Binder mutations against a head decoration protein

The target was the head decoration protein from Candidatus Lambdaproteobacteria.

Target sequence: MAGTLGIIENTQTHKTLVADSNYGPVLIKQTITAGNYAAGQVLGRLTASGKLTAYDALAANGSELPVAILLQDADASIADQSALVGFAGVYVELNMIGLSAAGKLDLEARGIYFK

Starting binder: SNEDKYAVQVLERDILTMVRPFVRELKASKGLSKKEKQQRIRDMIAELRRFLDNQKGLSEAVRREMRAHINEIHARLMAMVN

Modelled complex:
Amino acid sequence: MAGTLGIIENTQTHKTLVADSNYGPVLIKQTITAGNYAAGQVLGRLTASGKLTAYDALAANGSELPVAILLQDADASIADQSALVGFAGVYVELNMIGLSAAGKLDLEARGIYFK
Amino acid sequence: SNEDKYAVQVLERDILTMVRPFVRELKASKGLSKKEKQQRIRDMIAELRRFLDNQKGLSEAVRREMRAHINEIHARLMAMVN
């Protein structure tokens, strides 16, 4: 929002998530659950429901394996949210949330690369 | 170095491959006391440390980083049962 005469300014930090458009990204709306997430969040899939939640390498519910990147903010802390999610593609590593060394290898095996 | 970064990635994946079935078994156990679960965790962590010690050709930077990861896993597992 452009502030007329500096009355109120809405400052938004923009983070580039997709690093290359020559390969992917494959973009699909998915159901996000169980948390308040910012764009860039690395996601895993719950085996019981098929819904996406934060990747946690020590989970035992399916989300211990990363499968995707959240591309929009999603506050699913009270109710599930539909949000755009990136699969195969090339993403900006520095702007990921929750990406671990092992998670990077697991995502590369799924066609999700980082620059 | 790039070799060090790759070594950390592979080692972390190998360690998590060992830990994940253990977490599932620990969460499914109904007859174990808190003390028994804690001892099982200590045994798992000792196994991870032995695994790391048996790796050859690692720089000290990689060893130090992987020891820190094992310590973090230890703390996380203890928090799950406390």

Nothing was tested in the lab: every structure and every effect on binding is a model's prediction.

The first candidate carried R13L, and its predicted hold on the target was far looser than that of the starting binder, the current lead. Arg13, on the binder's first helix, had rested against target Leu105, whereas the mutant could not be placed reliably. Leucine might seem a natural partner for Leu105, but the site may need a positive charge near target Asp106.

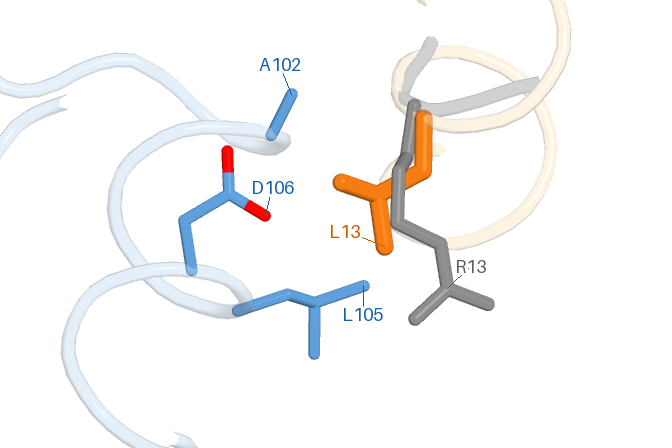
R13L overlaid on the lead's pose near Ala102, Leu105 and Asp106, with the old side chain gray, the new one orange and target residues blue. Dashes in these pictures mark polar contacts in a single prediction; the discussion ignores those that don't recur across predictions.

Modeled next was Y6F+E12I, which appeared to impair binding severely. Binder Tyr6 had only grazed target Leu105, while Glu12 had hydrogen-bonded to the backbone of target Ala102. The mutant's position was uncertain. Isoleucine cannot make that bond, a plausible cause, though the two mutations were not separated.

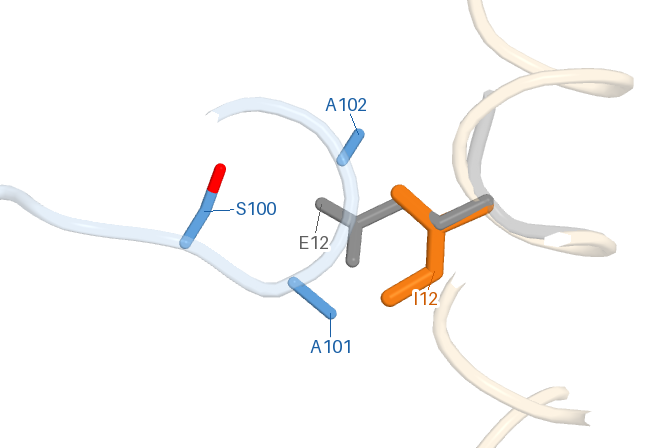
E12I beside target Ser100, Ala101 and Ala102.

With N82D swapped in, the design was predicted to bind much like the current lead. Neither asparagine nor aspartate at the binder's C-terminus made lasting contact with the target, and the mutation was not kept.

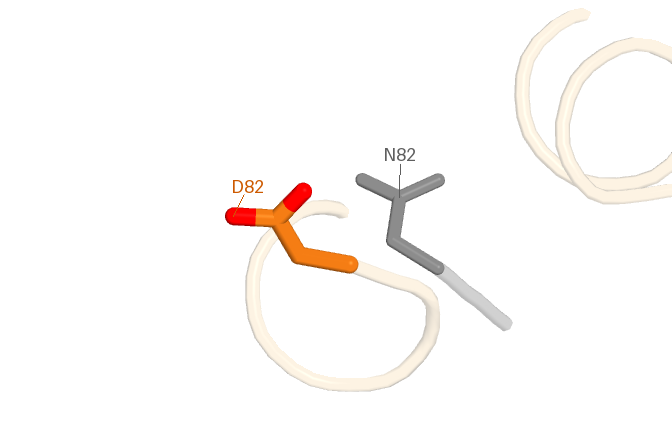
N82D, with no target residue close enough to draw.

The E12R+R24K candidate seemed, in the model, to bind far less strongly than the current lead. It reversed the charge on the binder side chain bonded to target Ala102 and altered Arg24, which had formed a salt bridge with target Glu64. No dependable pose emerged. Lysine keeps the positive charge, so the reversal was the likelier culprit.

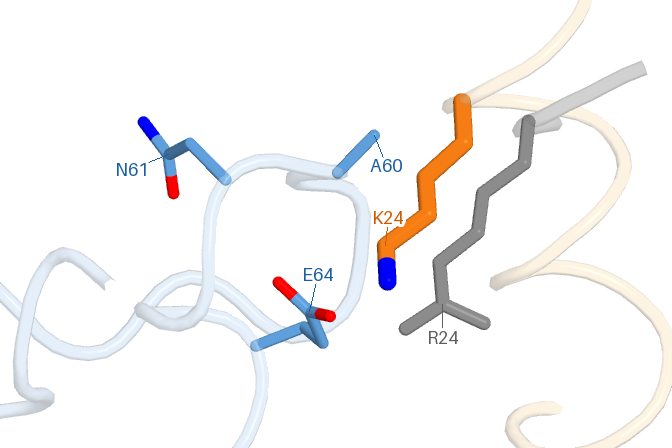
R24K near target Ala60, Asn61 and Glu64.

For Q9R+V10G+R13N, computed affinity was much lower. Binder Gln9 had lain against target Ala101 and Leu105, Arg13 also met Leu105, and Val10 brushed it. The mutant had no settled placement. Reworking this whole patch while adding a glycine, which tends to destabilize helices, left several possible causes.

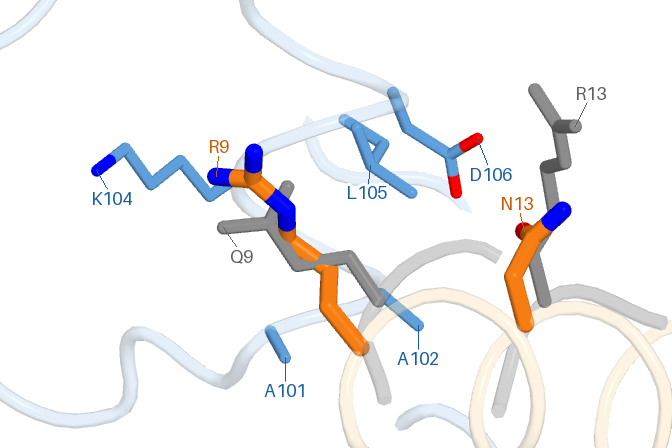
Q9R and R13N near target Ala101, Ala102, Lys104, Leu105 and Asp106.

The next change, Y6I+R24N+M80V, greatly loosened the predicted hold. Asparagine could not reproduce the salt bridge from binder Arg24 to target Glu64, and valine shortened Met80, which had reached from the third helix to target Leu58. Tyr6 had been marginal. Without a trustworthy pose, the loss could not be apportioned.

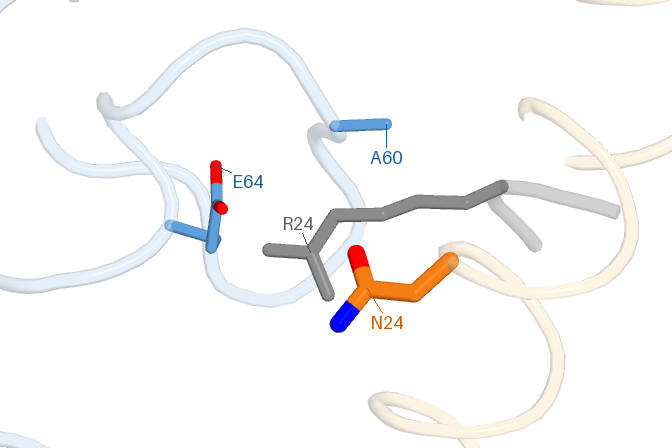
R24N near target Ala60 and Glu64.

Modeling R13K+V23I+K37L suggested enhanced binding, and this candidate became the current lead. Binder Lys13 kept the contact with target Leu105, added Ala102 and formed a salt bridge with Asp106. Where Val23 had skimmed target Leu58 and Ala60, the larger Ile23 settled against Leu58, and binder Ile73 replaced Met80 as another partner for that leucine. Position 37, on the second helix, had no steady contact before or after. The salt bridge and closer packing both plausibly helped, but neither was isolated.

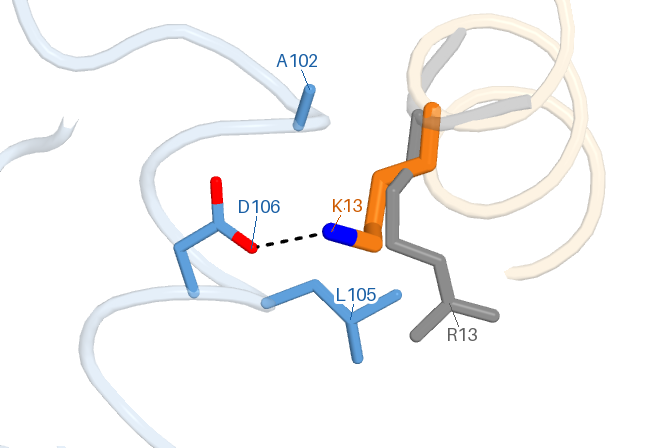
R13K beside target Ala102, Leu105 and Asp106.

Introducing E12F+L16M+R20K gave a far weaker predicted binder, with no reliable pose. In the current lead, Glu12 bonded to target Ala102, Leu16 covered Ala57, and Arg20 hydrogen-bonded to the backbone of Ala57 and Glu64. Phenylalanine lacks a polar tip, and lysine cannot match arginine's spread of hydrogen-bond donors, so both backbone anchors may have failed.

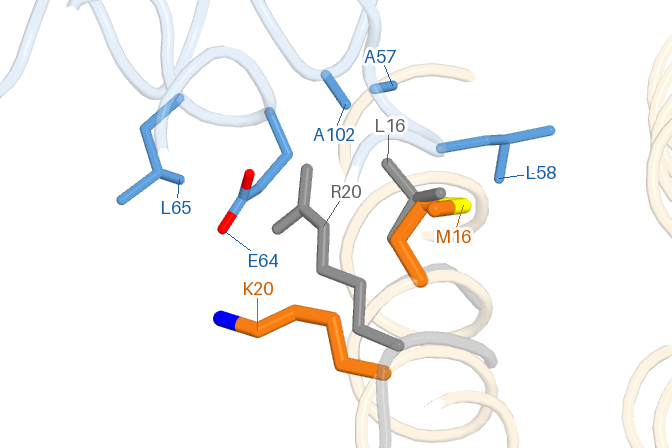
R20K and L16M overlaid on the lead's pose near target Ala57, Leu58, Glu64, Leu65 and Ala102.

According to the model, Q9F+I23F+R76A bound much less strongly than the current lead. Aromatic rings replaced binder Gln9, against target Ala101 and Leu105, and Ile23, against Leu58. Alanine removed Arg76, which had paired with target Asp56 and leaned on Leu58. The resulting placement was doubtful, and crowding or the missing salt bridge could each have been responsible.

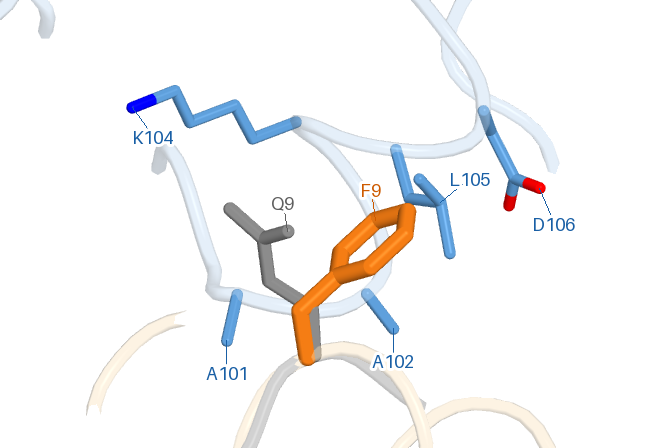
Q9F overlaid on the lead's pose near target Ala101, Ala102, Lys104, Leu105 and Asp106.

With K13L alone, computed affinity fell sharply. Binder Leu13 still touched target Ala102 and Leu105, but the salt bridge to Asp106 was gone. Leucine had now fared badly in place of both arginine and lysine, suggesting that nonpolar contact without a positive charge was insufficient here.

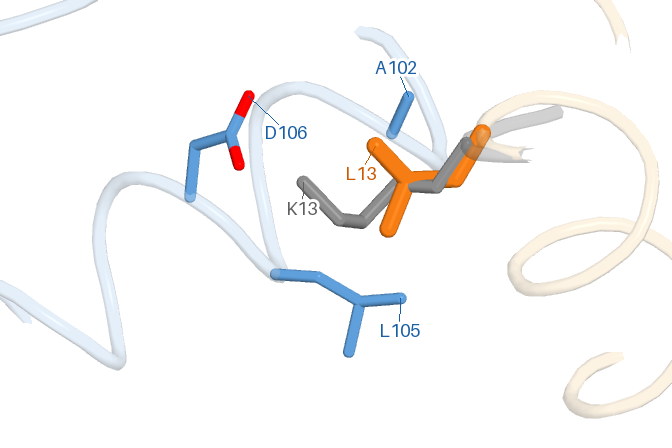
K13L beside target Ala102, Leu105 and Asp106.

The mutation H69Y tightened the predicted hold and was carried forward into the current lead. Neither histidine nor tyrosine at this third-helix position touched the target steadily, and binder Ile73 lost its contact with target Leu58. The contacts did not explain the gain.

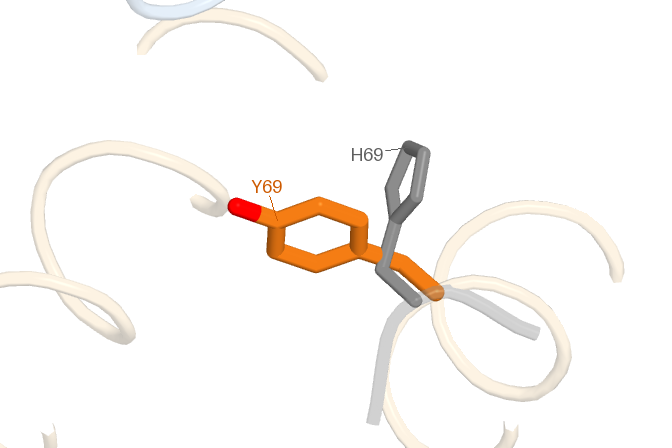
H69Y, with no target residue close enough to draw.

When E12M was modeled, binding appeared heavily impaired. In the current lead, binder Glu12 lay against target Ala101 and Ala102 and hydrogen-bonded to the backbone of both. Methionine kept only a nonpolar contact with Ala101. These alanines sit at the start of a target helix, where exposed backbone amides typically welcome a carboxylate, which probably explains the preference for glutamate.

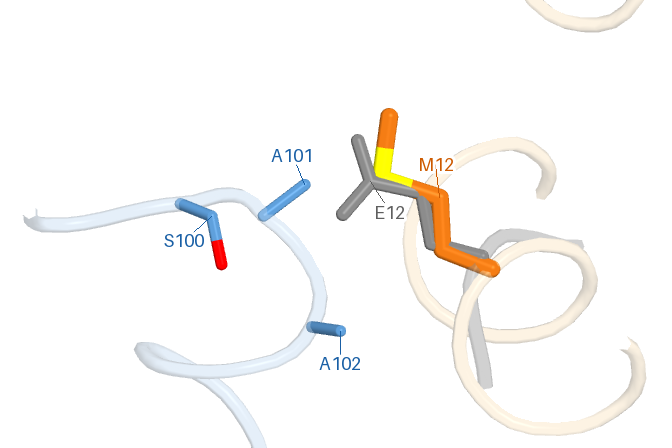
E12M beside target Ser100, Ala101 and Ala102.

Swapping in E12K+L16M left the binder far weaker in the prediction, and its position unresolved. Lysine put a positive charge where binder Glu12 had accepted backbone hydrogen bonds, while flexible methionine replaced Leu16 over target Ala57. Losing glutamate could have sufficed, so the effect of Met16 remained unknown.

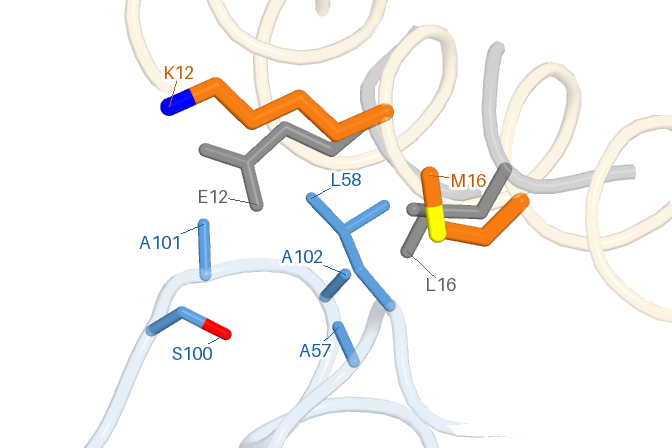
E12K and L16M near target Ala57, Leu58, Ser100, Ala101 and Ala102.

The L16V+R20M candidate was predicted to bind far less strongly than the current lead. No convincing complex was found. Valine has less reach toward target Ala57 than binder Leu16 had, and methionine cannot supply the hydrogen bonds from Arg20 to the Ala57 and Glu64 backbone. Either could have weakened the grip on this target loop.

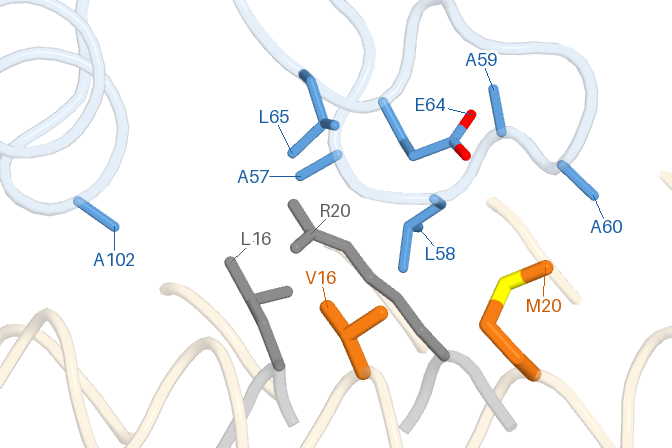
R20M and L16V near target Ala57, Leu58, Ala59, Ala60, Glu64, Leu65 and Ala102.

The computed affinity of V10I+E12S+K13R was lower than the current lead's. Binder Ile10, like valine, only skimmed target Leu105. Ser12 touched Ala102 but lost the backbone hydrogen bonds, and Arg13 kept Leu105 while giving up Ala102 and the Asp106 salt bridge. The drop was milder than with E12M, perhaps because a small polar residue is easier to accommodate there.

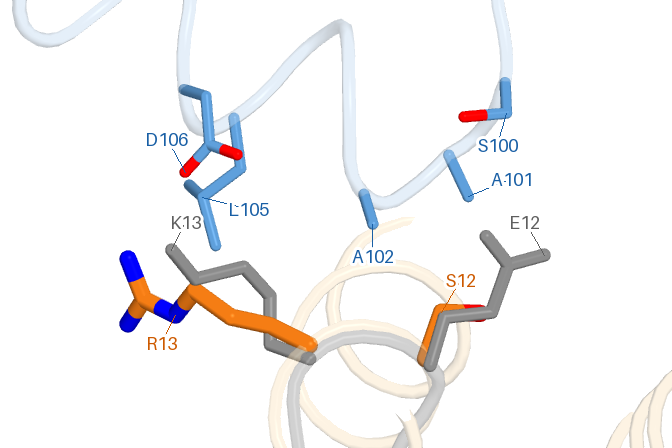
E12S and K13R beside target Ser100, Ala101, Ala102, Leu105 and Asp106.

Under E12D+V19I+R20M, the predicted hold was much looser, with no credible pose. Aspartate kept the charge of binder Glu12 but may have been too short to reach the target backbone. Val19 had made only glancing contact with target Leu58. Because the Arg20 hydrogen bonds were also removed, this was no clean test of aspartate.

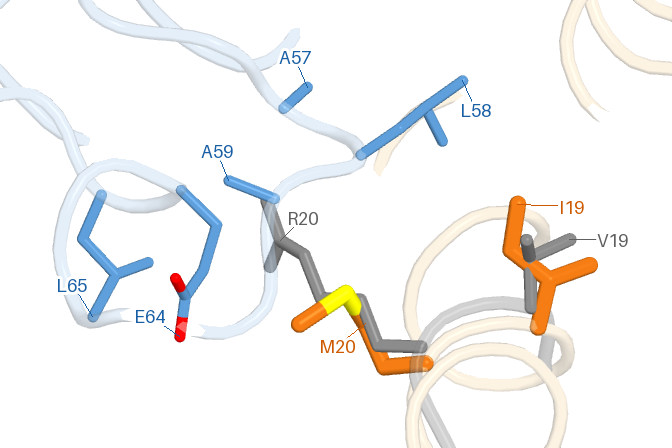
R20M and V19I overlaid on the lead's pose near target Ala57, Leu58, Ala59, Glu64 and Leu65.

The model of V8F+K13L+I23Y pointed to badly impaired binding and left the binder's placement in doubt. Large rings replaced binder Val8, which had just reached target Ala101, and Ile23, which had sat against Leu58. K13L had already been costly alone, so little could be concluded about the rings.

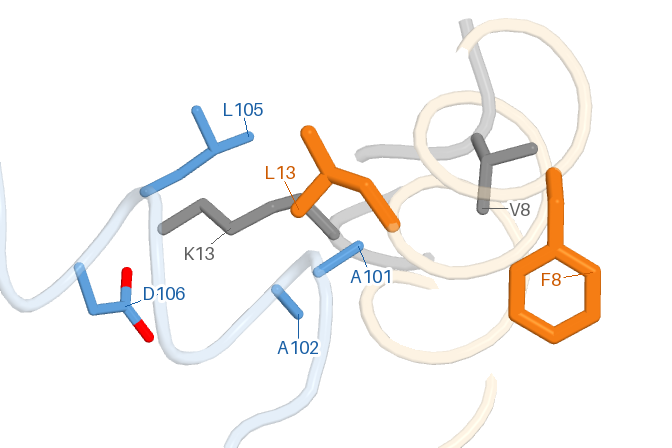
K13L and V8F near target Ala101, Ala102, Leu105 and Asp106.

With K5E+L48V swapped in, the design was a stronger predicted binder and became the current lead. Binder Lys5 had made no steady contact, whereas Glu5 formed a salt bridge with target Lys104, despite lying near the like-charged Glu93. Position 48, on the second helix, had no lasting target contact either way. The new charge pair was the likelier benefit, though it was not tested alone.

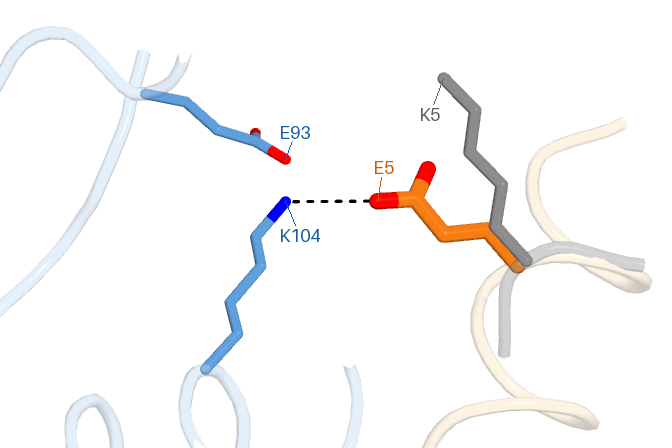
K5E beside target Glu93 and Lys104.

That candidate was the best overall, with a confidently modeled interface and far better predicted binding than the start. It carried K5E+R13K+V23I+K37L+L48V+H69Y. In its model, binder Ile73 again met target Leu58, and Lys27 rested against Ala60.

Final binder: SNEDEYAVQVLEKDILTMVRPFIRELKASKGLSKKELQQRIRDMIAEVRRFLDNQKGLSEAVRREMRAYINEIHARLMAMVN

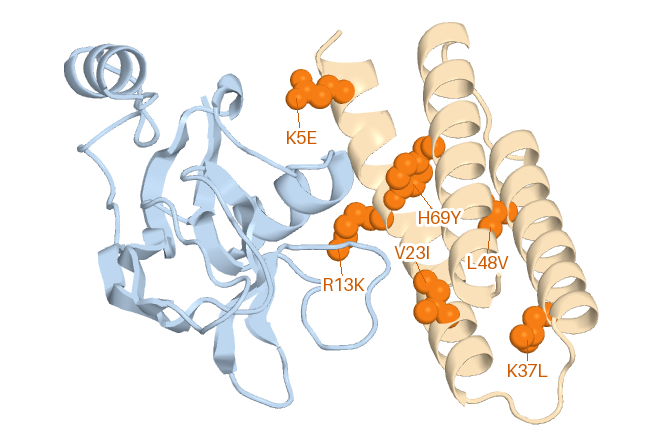
The final complex, with the target pale blue, the binder pale orange and side chains that differ from the start as orange spheres.

The predictions favored a binder whose first helix spanned two target patches. At the target helix, they favored Glu12 for the Ala101 and Ala102 backbone and Lys13 for both Leu105 and Asp106, the two positions best supported by single mutations. Gln9 covered Ala101 and Leu105, and an acidic residue at position 5 offered a partner for Lys104.

At the target loop, the favored arrangement had Arg20 donating backbone hydrogen bonds, aliphatic Leu16 against Ala57, Ile23 and Ile73 around Leu58, and Arg76 paired with Asp56. These preferences were less certain, resting on modeled contacts and combined mutations. Tyr69 was favored without a visible reason. The predictions argued against replacing Glu12, removing the positive charge at position 13 or trading the anchoring polar groups for hydrophobic ones, and gave no support to aromatic rings at positions 8, 9 or 23.